A binder for this site on the hydrogenase maturation protease from Rhodobacterales has to cover a chemically mixed surface. Leucine, valine and phenylalanine side chains, which favor burial, lie among aspartates, glutamates and an arginine, which give up their water reluctantly. The outcomes and contacts described here are computed from the interfaces of predicted structures, and none is measured.

Target sequence: MPDPRPAFSLFIGVGHPFRRDDAVGPWMAERLALAGCRALAHTGDGADLVGRFGMADDILIADATQSGAPPGHIRLIDARAAPLPDRTFRNSTHEFGLAFAVETARALGLLPRSLWVLGIEGQDFGFGETLSPPVARAAEARVEWLLDRHDGPARGWQPPPGSRPGKKSP

Starting binder, 72 residues: SKEELYRAIPEQKKRVYGRHLARYRARRAAAGDDDDDDDAAVEREYRAMLQDAQAELMPILLAKRRELFGDQ

Computed backbone of the complex, before any changes:
């Protein structure tokens, strides 16, 4: 079942770099930045995050989920179309989390033209720097998918061209 | 400007959430060990405090938006 790759000109990886799988967003941001995309890591403070929505017209956010799904399970949500699911994203447990940031931006007219959220189901959120193996594999596959090799995606999915000007991976 | 609105969000969040969190902490400290064994009730109380803070914050931000952009 192919999902269209969301267009983005800014990637925001939300998470806590020392809480193992809660670092998956920042981990992806680092890889995408090394590949030439405009990408940044973010701690997930939603009040600050809303300000980042003004940095680009097309934004993709990645954050870990903790929902009982298998580790590495991927969700892709159009945050303009509907509120984010309750109690699914790791950041939504913060006092001003991602879900409230999106709704605040919606209410204030501050949502970017396109806002997508990529959830990666985590396994281990203990203290530590390394992603668990299934989360690391899922994150690697998604980084490769986002870079859009144009030489054929590994699983037969061919995203439409839609990336904003930015470096493409060879 | 939109920039002023972006800056107001963390500023107002800090003020509103700070008051609600201080009241919550004071209430928890005054309660002592009253809530032993009921982690679900403690979680519900904390989440209710967050919801109250969010409900207070949103009208403040909307008023700030009107102040900045309400006259056309």
């Amino acid at each position: 079942m192919p999902d269209p790759r969301p267009a983005f000109s800014l990637f925001i990886g939300v998470g806590h770099p020392f809480r193992r799988d809660d670092a998956v967003g920042p981990w992806m941001a680092e890889r995408l930045a090394l590949a030439g995309c405009r990408a940044l890591a973010h701690t997930g403070d939603g009040a600050d995050l809303v300000g980042r929505f003004g940095m680009a017209d097309d934004i993709l956010i990645a954050d870990a989920t903790q929902s009982g799904a298998p580790p590495g399970h991927i969700r892709l949500i159009d945050a303009r179309a509907a509120p984010l699911p309750d109690r699914t994203f790791r950041n939504s447990t913060h006092e001003f989390g991602l879900a409230f940031a999106v709704e605040t931006a919606r209410a204030l007219g501050l949502l970017p033209r396109s806002l997508w959220v990529l959830g990666i189901e985590g396994q281990d959120f203990g203290f530590g720097e390394t992603l668990s193996p299934p989360v690391a594999r899922a994150a690697e596959a998604r980084v490769e998918w986002l870079l859009d090799r144009h030489d054929g995606p590994a699983r037969g999915w061919q995203p439409p061209p839609g990336s904003r000007p930015g470096k493409k991976s060879p | 400007s939109k920039e002023e609105l972006y800056r107001a969000i963390p500023e107002q969040k800090k003020r509103v959430y700070g008051r609600h969190l201080a009241r919550y902490r004071a209430r928890r400290a005054a309660a002592g060990d009253d809530d032993d064994d009921d982690d679900a009730a403690v979680e519900r109380e904390y989440r209710a405090m967050l919801q109250d803070a969010q409900a207070e914050l949103m009208p403040i931000l909307l008023a700030k938006r009107r102040e900045l952009f309400g006259d056309q």

The binder meets the target with two helices. Each trial mutates the parent sequence, meaning the best design so far, and is compared with it.

Trial 1 is L62S, in the binder's second helix, where Leu62 rests against the target's Leu108. Under L62S, the predicted affinity moves sharply downward. Ser62 only grazes Leu108, while binder Met58 loses target Ala107 and binder Lys13 stops packing against target Glu95. A small polar side chain probably makes a poor cover for this nonpolar patch.

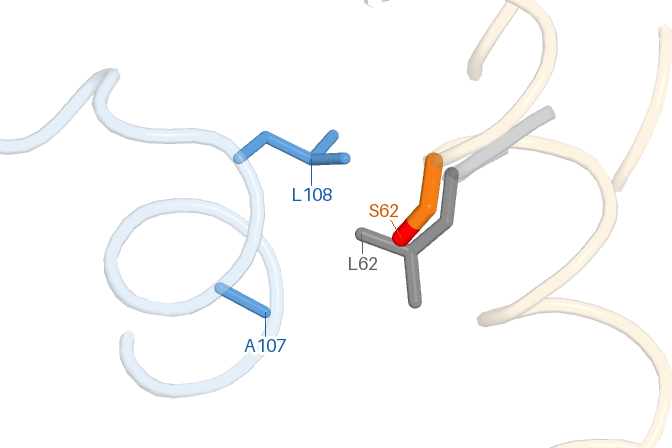
L62S beside target Ala107 and Leu108, with the old side chain in gray, the new one in orange and target residues in blue. In every panel, a dashed line is a polar contact in that particular model; only those that persist from model to model count as bonds in the text.

Trial 2 is R47Y. Arg47, on the binder's second helix, lies against the target's Arg87, bringing like charges together. My read on the prediction is that there is probably no real difference. Tyr47 finds no lasting contact with the target, so any relief from repulsion may be offset by lost packing. The parent sequence stays.

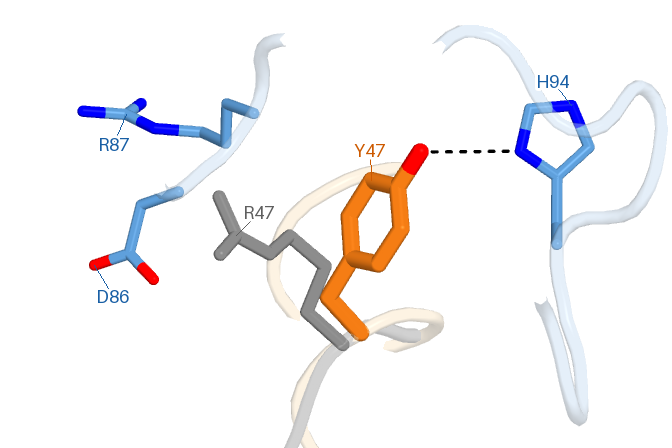
R47Y with target Asp86, Arg87 and His94.

Trial 3 is Y17F, in the first helix. The binder's Tyr17 touches target Glu95 and Phe96 and hydrogen-bonds to the Glu95 backbone. If Y17F is introduced, binding is expected to stay about the same. Phe17 still meets Glu95 but gives up the hydrogen bond and Phe96, which binder Ile9 now reaches. The hydroxyl appears dispensable, though removing it earns no change of parent.

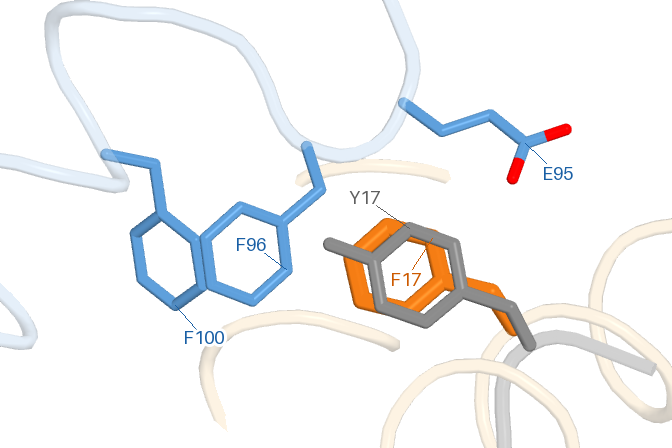
Y17F with target Glu95, Phe96 and Phe100.

Trial 4 is L5M+E43K+M58Q+L62F. On the binder, Leu5 touches target Leu110, Glu43 has no regular partner, Met58 spans target Phe100, Thr104 and Ala107, and Leu62 meets Leu108. Under these mutations, the modelled affinity falls steeply. The variant cannot be placed reliably on the target, so there are no new contacts to read. A polar amide at position 58 or a bulky ring at 62 could disturb the packing, but their effects cannot be separated.

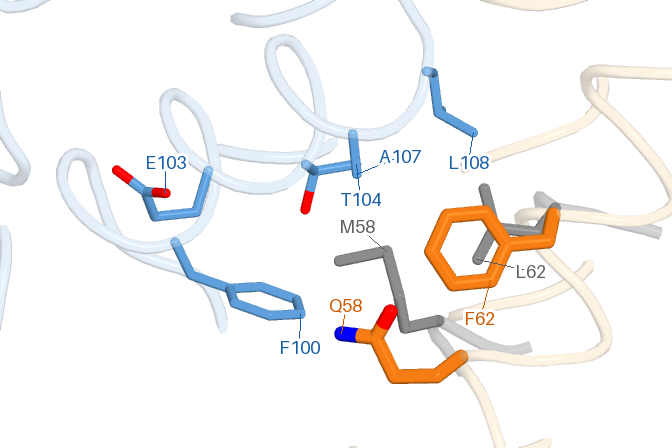
M58Q and L62F, overlaid on the parent's pose, near target Phe100, Thr104, Ala107 and Leu108.

Trial 5 is Y46V, at a second-helix tyrosine that makes no sustained contact with the target. From the prediction, I read a probable loss in affinity. Val46 makes no such contact either. Binder Ile9 gains target Phe96 and binder Lys13 loses its packing on Glu95, but both shifts also occur in neutral trials, so the contacts do not explain the result. Valine's low helix propensity is one possible cause.

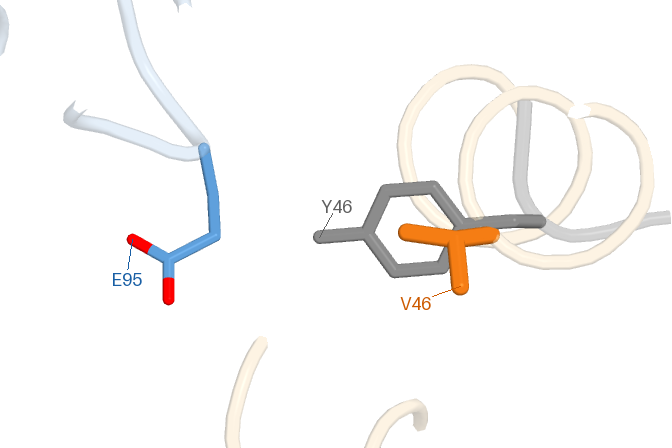
Y46V with target Glu95.

Trial 6, R47H, returns to the binder arginine that sits against target Arg87. With histidine introduced, predicted binding stays about where it is. His47 touches Arg87 and hydrogen-bonds to it, and binder Ile9 picks up target Phe96. The pairing looks more favorable than adjacent positive charges, but it may gain little over hydrogen bonds to water. The mutation is not kept.

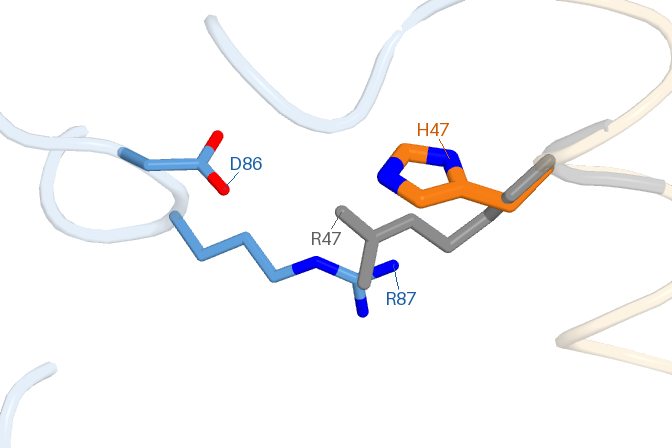
R47H with target Asp86 and Arg87.

Trial 7 is M58Y, at the second-helix methionine that lies across target Phe100, Thr104 and Ala107. Under M58Y, the computed affinity moves far downward, and no dependable bound arrangement emerges. I infer that flexible methionine fits against this target helix in a way that a rigid, hydroxyl-bearing ring cannot. This position alone could therefore be enough to account for trial 4, although glutamine is not tested by itself.

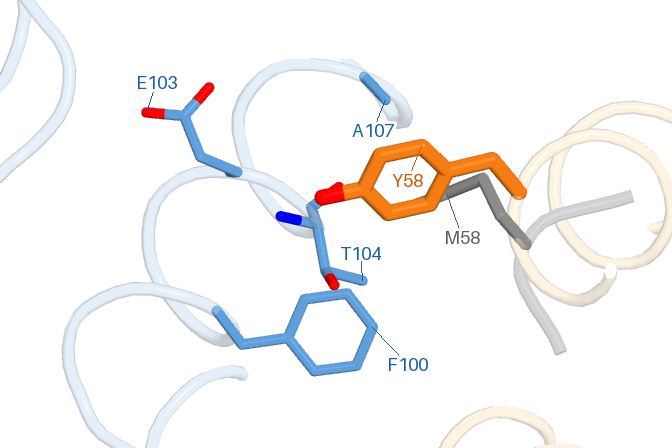
M58Y with target Phe100, Glu103, Thr104 and Ala107.

Trial 8 is Y17W+E43A+L50S+M58F. The binder's Tyr17 and Leu50 both touch target Glu95, with Tyr17 also on Phe96. Binder Glu43 has no steady partner, and Met58 covers the target helix around Thr104. My read is a large predicted loss in affinity, with the position of the binder left uncertain. Another ring at 58 is a reasonable suspect, but the larger tryptophan and the loss of leucine packing may also contribute.

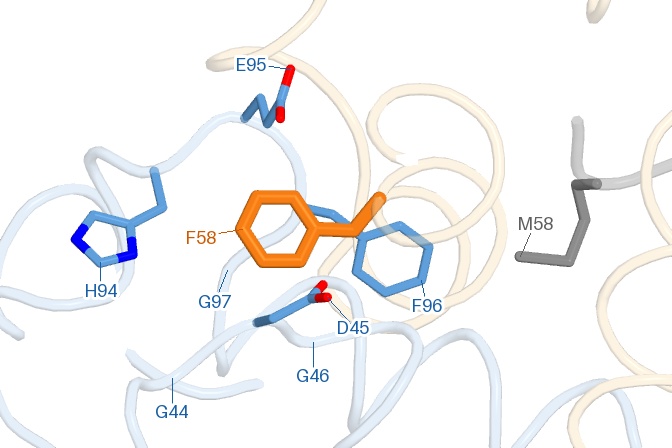
M58F, overlaid on the parent's pose, with target residues including Asp45, His94, Glu95 and Phe96.

Trial 9 is P10K. Pro10 sits within the binder's first helix and touches target Ala47. If P10K is introduced, binding is predicted to improve. Lys10 keeps the Ala47 contact, lies against target Asp48 and forms a salt bridge with it. Binder Lys13 also gains a salt bridge to target Asp45 while losing its packing on Glu95. A positive charge plausibly suits this acidic stretch, and replacing proline may make the helix more regular. The P10K variant becomes the parent sequence.

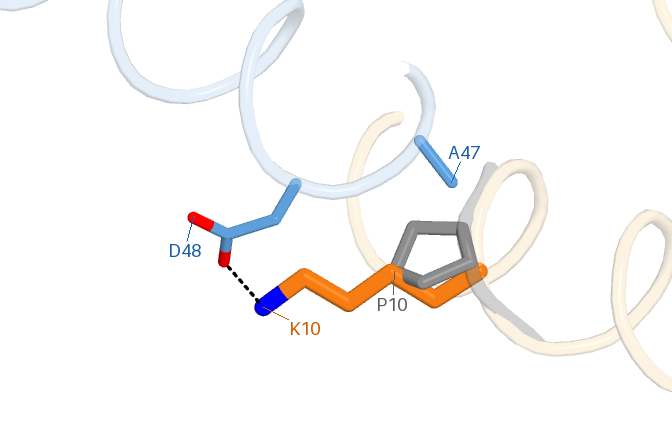
P10K with target Ala47 and Asp48.

Trial 10 is L5Q+Y6W+K13A+Y17M, all in the binder's first helix. Leu5 now touches target Leu108 and Leu110, and Tyr6 covers Val50, Gly51 and Leu110. Lys13 pairs with target Asp45 and Glu95 while lying against Ala47 and Phe96, and Tyr17 meets Glu95 and Phe96. Under this set, the predicted affinity drops a long way, and the model offers no trustworthy complex. Changing size and polarity along so much of the helix face probably spoils its fit, but no single mutation can be blamed.

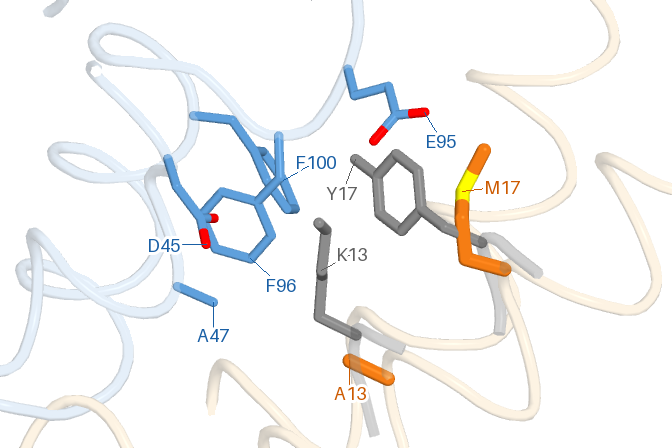
K13A and Y17M, overlaid on the parent's pose, with target Asp45, Ala47, Glu95, Phe96 and Phe100.

Trial 11 is K13A+Y17F+R47Y+Q54H. In the parent, Lys13 forms salt bridges with target Asp45 and Glu95, Tyr17 touches Glu95 and Phe96, Arg47 faces Arg87, and Gln54 of the second helix rests on Phe100. My read on the modelled result is a probable gain in affinity.

Ala13 gives up the salt bridges but still touches target Phe96. Phe17 reaches Phe100 as well as Glu95 and Phe96, and Tyr47 lies against Arg87 without charge repulsion. His54 stays on Phe100 and adds a hydrogen bond to target Thr104. The binder's Leu50 and Gln51 also close onto Phe100, while its Met58 lets go of Phe100 and Ala107 and its Ile9 leaves Val50.

Fuller burial of Phe100, together with the new hydrogen bond, seems to outweigh the losses. Y17F and R47Y are each neutral in the starting design, which points toward Q54H, K13A or a joint effect without deciding among them. All four mutations join P10K in the parent sequence.

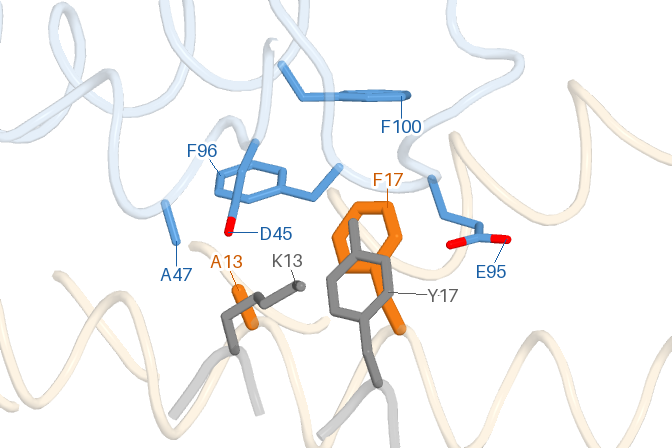
Y17F and K13A with target Asp45, Ala47, Glu95, Phe96 and Phe100.

Trial 12 is L62I, at the binder leucine that meets target Leu108. With L62I introduced, binding is expected to remain about the same. Ile62 only brushes Leu108, just as serine does in trial 1, so a weakened contact cannot by itself explain the result for serine. Although the parents differ, the comparison suggests that nonpolar bulk matters more here than exact shape. Leu62 stays.

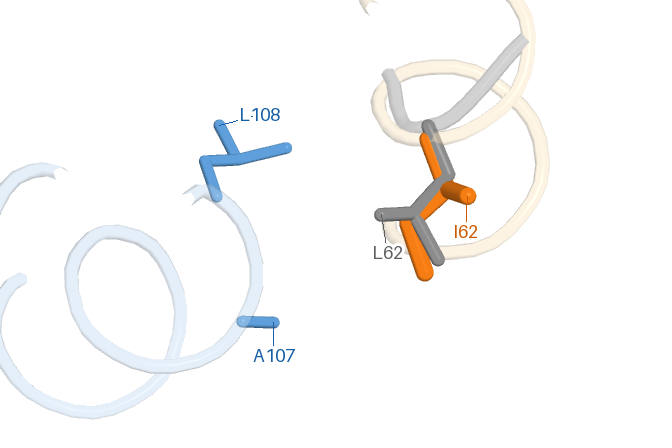
L62I with target Ala107 and Leu108.

Trial 13 is F17M, at the first-helix ring that touches target Glu95, Phe96 and Phe100. Under F17M, the computed affinity moves downward. Met17 holds on to Glu95 but loses the aromatic partners. Binder Leu50 and Gln51 also leave Phe100, His54 trades its hydrogen bond to target Thr104 for one to the Glu95 backbone, and binder Met58 returns to Phe100 and Ala107. Much of the trial 11 arrangement is undone, suggesting that a ring at 17 helps organize the packing around Phe100.

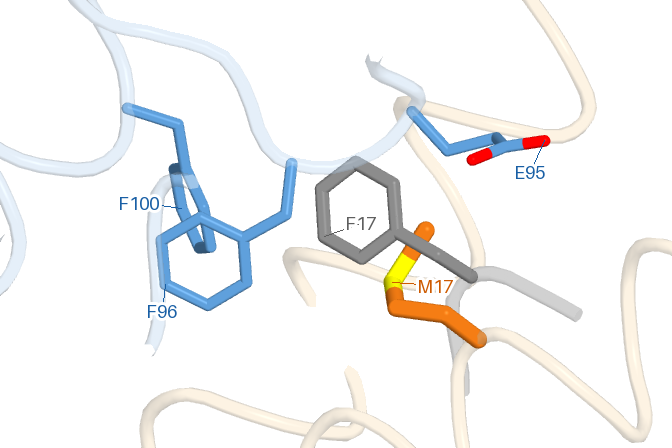
F17M with target Glu95, Phe96 and Phe100.

Trial 14 is I9V+F17L+L61W+R65L. The binder's Ile9, Leu61 and Arg65 converge on target Leu108. Ile9 also touches Ala47, Arg65 hydrogen-bonds to the backbone of Ala107 and Leu108, and binder Phe17 lies against Glu95, Phe96 and Phe100. I read the prediction as a heavy loss in affinity, with no well-defined binding geometry. Crowding by tryptophan, loss of the backbone hydrogen bonds and removal of the ring at 17 are all possible causes.

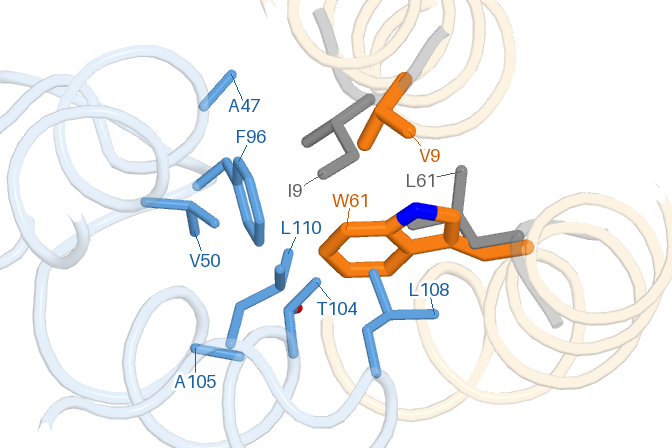
L61W and I9V, overlaid on the parent's pose, with target Ala47, Val50, Phe96, Thr104 and Leu108.

Trial 15 is K10M. The binder's Lys10 lies along target Ala47 and Asp48 and pairs with the Asp48 carboxylate. If K10M is introduced, binding is predicted to weaken greatly, and the binder no longer settles convincingly on the target. Methionine has similar reach but no charge, which implicates the salt bridge. The starting design does form a modelled complex with uncharged proline here, so the charge may matter more now that binder Lys13 is gone.

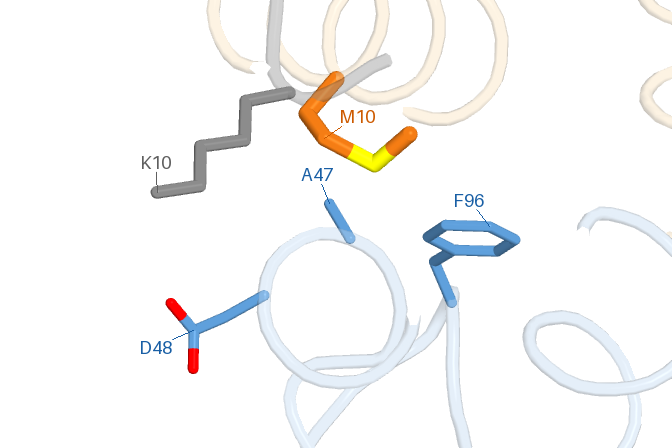
K10M, overlaid on the parent's pose, with target Ala47, Asp48 and Phe96.

Trial 16 is L5M+F17H+Y47F+H54F. Binder Leu5 touches target Leu110, and binder Tyr47 touches Arg87. The binder's Phe17 and His54 both meet Phe100, with His54 also hydrogen-bonded to Thr104. Under these mutations, the expected affinity falls sharply, and the complex is too uncertain to inspect. Phe54 cannot make the side-chain hydrogen bond, and His17 brings polarity to an aromatic patch. Either might matter, but neither is isolated.

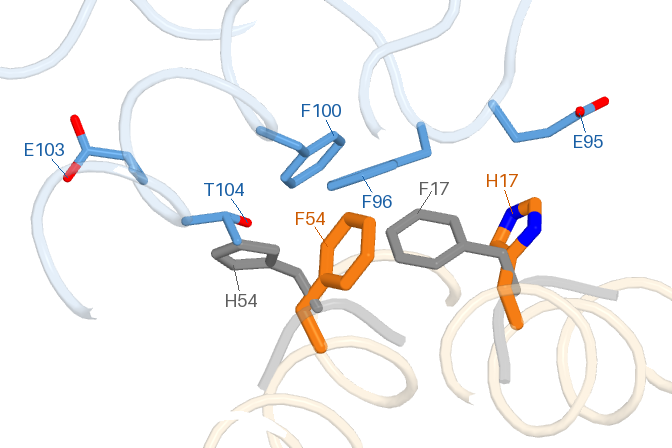
H54F and F17H, overlaid on the parent's pose, with target Glu95, Phe96, Phe100 and Thr104.

Trial 17 is L5I+Y6F+R25K+R44N. The binder's Leu5 and Tyr6 share target Leu110, and Tyr6 also covers Val50 and Gly51. Binder Arg25 and Arg44 only skim target Glu95 and Arg87, respectively. My read on this set is a large loss in predicted affinity. No reliable placement results, and the parent's contacts do not explain so strong a response to mostly conservative changes. The start of the first helix may be sensitive to side-chain branching or to loss of the tyrosine hydroxyl.

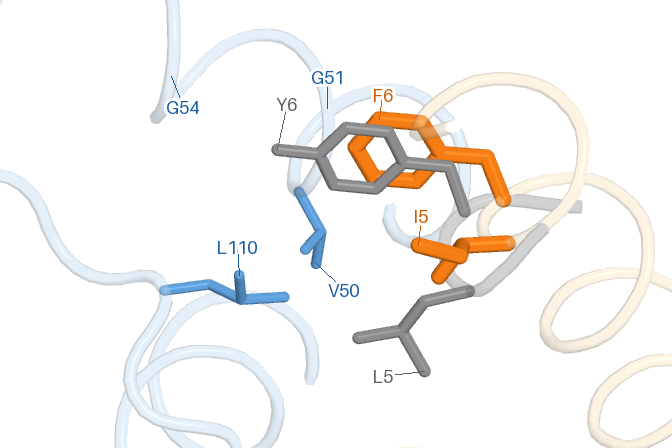
Y6F and L5I, overlaid on the parent's pose, with target Val50, Gly51, Gly54 and Leu110.

The best design overall is the parent sequence from trial 11, carrying P10K+K13A+Y17F+R47Y+Q54H. It is predicted to bind better than the starting design, and its interface is modelled with confidence.

Final sequence: SKEELYRAIKEQAKRVFGRHLARYRARRAAAGDDDDDDDAAVEREYYAMLQDAHAELMPILLAKRRELFGDQ

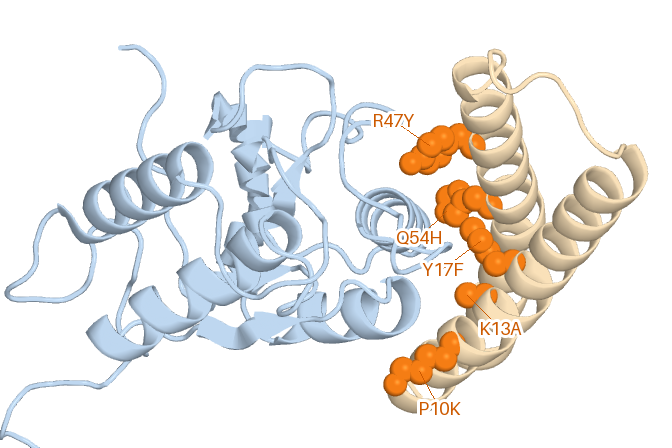
The whole final complex, with the target in pale blue, the binder in pale orange and the side chains that differ from the start as orange spheres.

The predictions favor a binder that covers this target's hydrophobic side chains and places polar partners beside them. Around target Phe96 and Phe100, that means an aromatic Phe17 supported by the binder's Leu50, Gln51 and Leu57. A small Ala13 and a His54 that hydrogen-bonds to target Thr104 belong to the favored combination, though their separate contributions are unknown. Opposite target Asp48, the preference is for a positive lysine at binder position 10. Position 47 is permissive, with arginine, histidine and tyrosine faring alike.

Around target Leu108 and Leu110, the favored design keeps Leu5, Tyr6, Ile9 and Leu61, a leucine or isoleucine at 62, and Arg65 bonded to the target backbone, with a flexible Met58 nearby against Thr104. Support for positions 5, 6, 9, 61 and 65 rests only on contacts and combined mutations. The single mutations argue against tyrosine at 58, serine at 62, methionine at 10 or 17, and valine in place of Tyr46, which is predicted to cost affinity even without a steady target contact.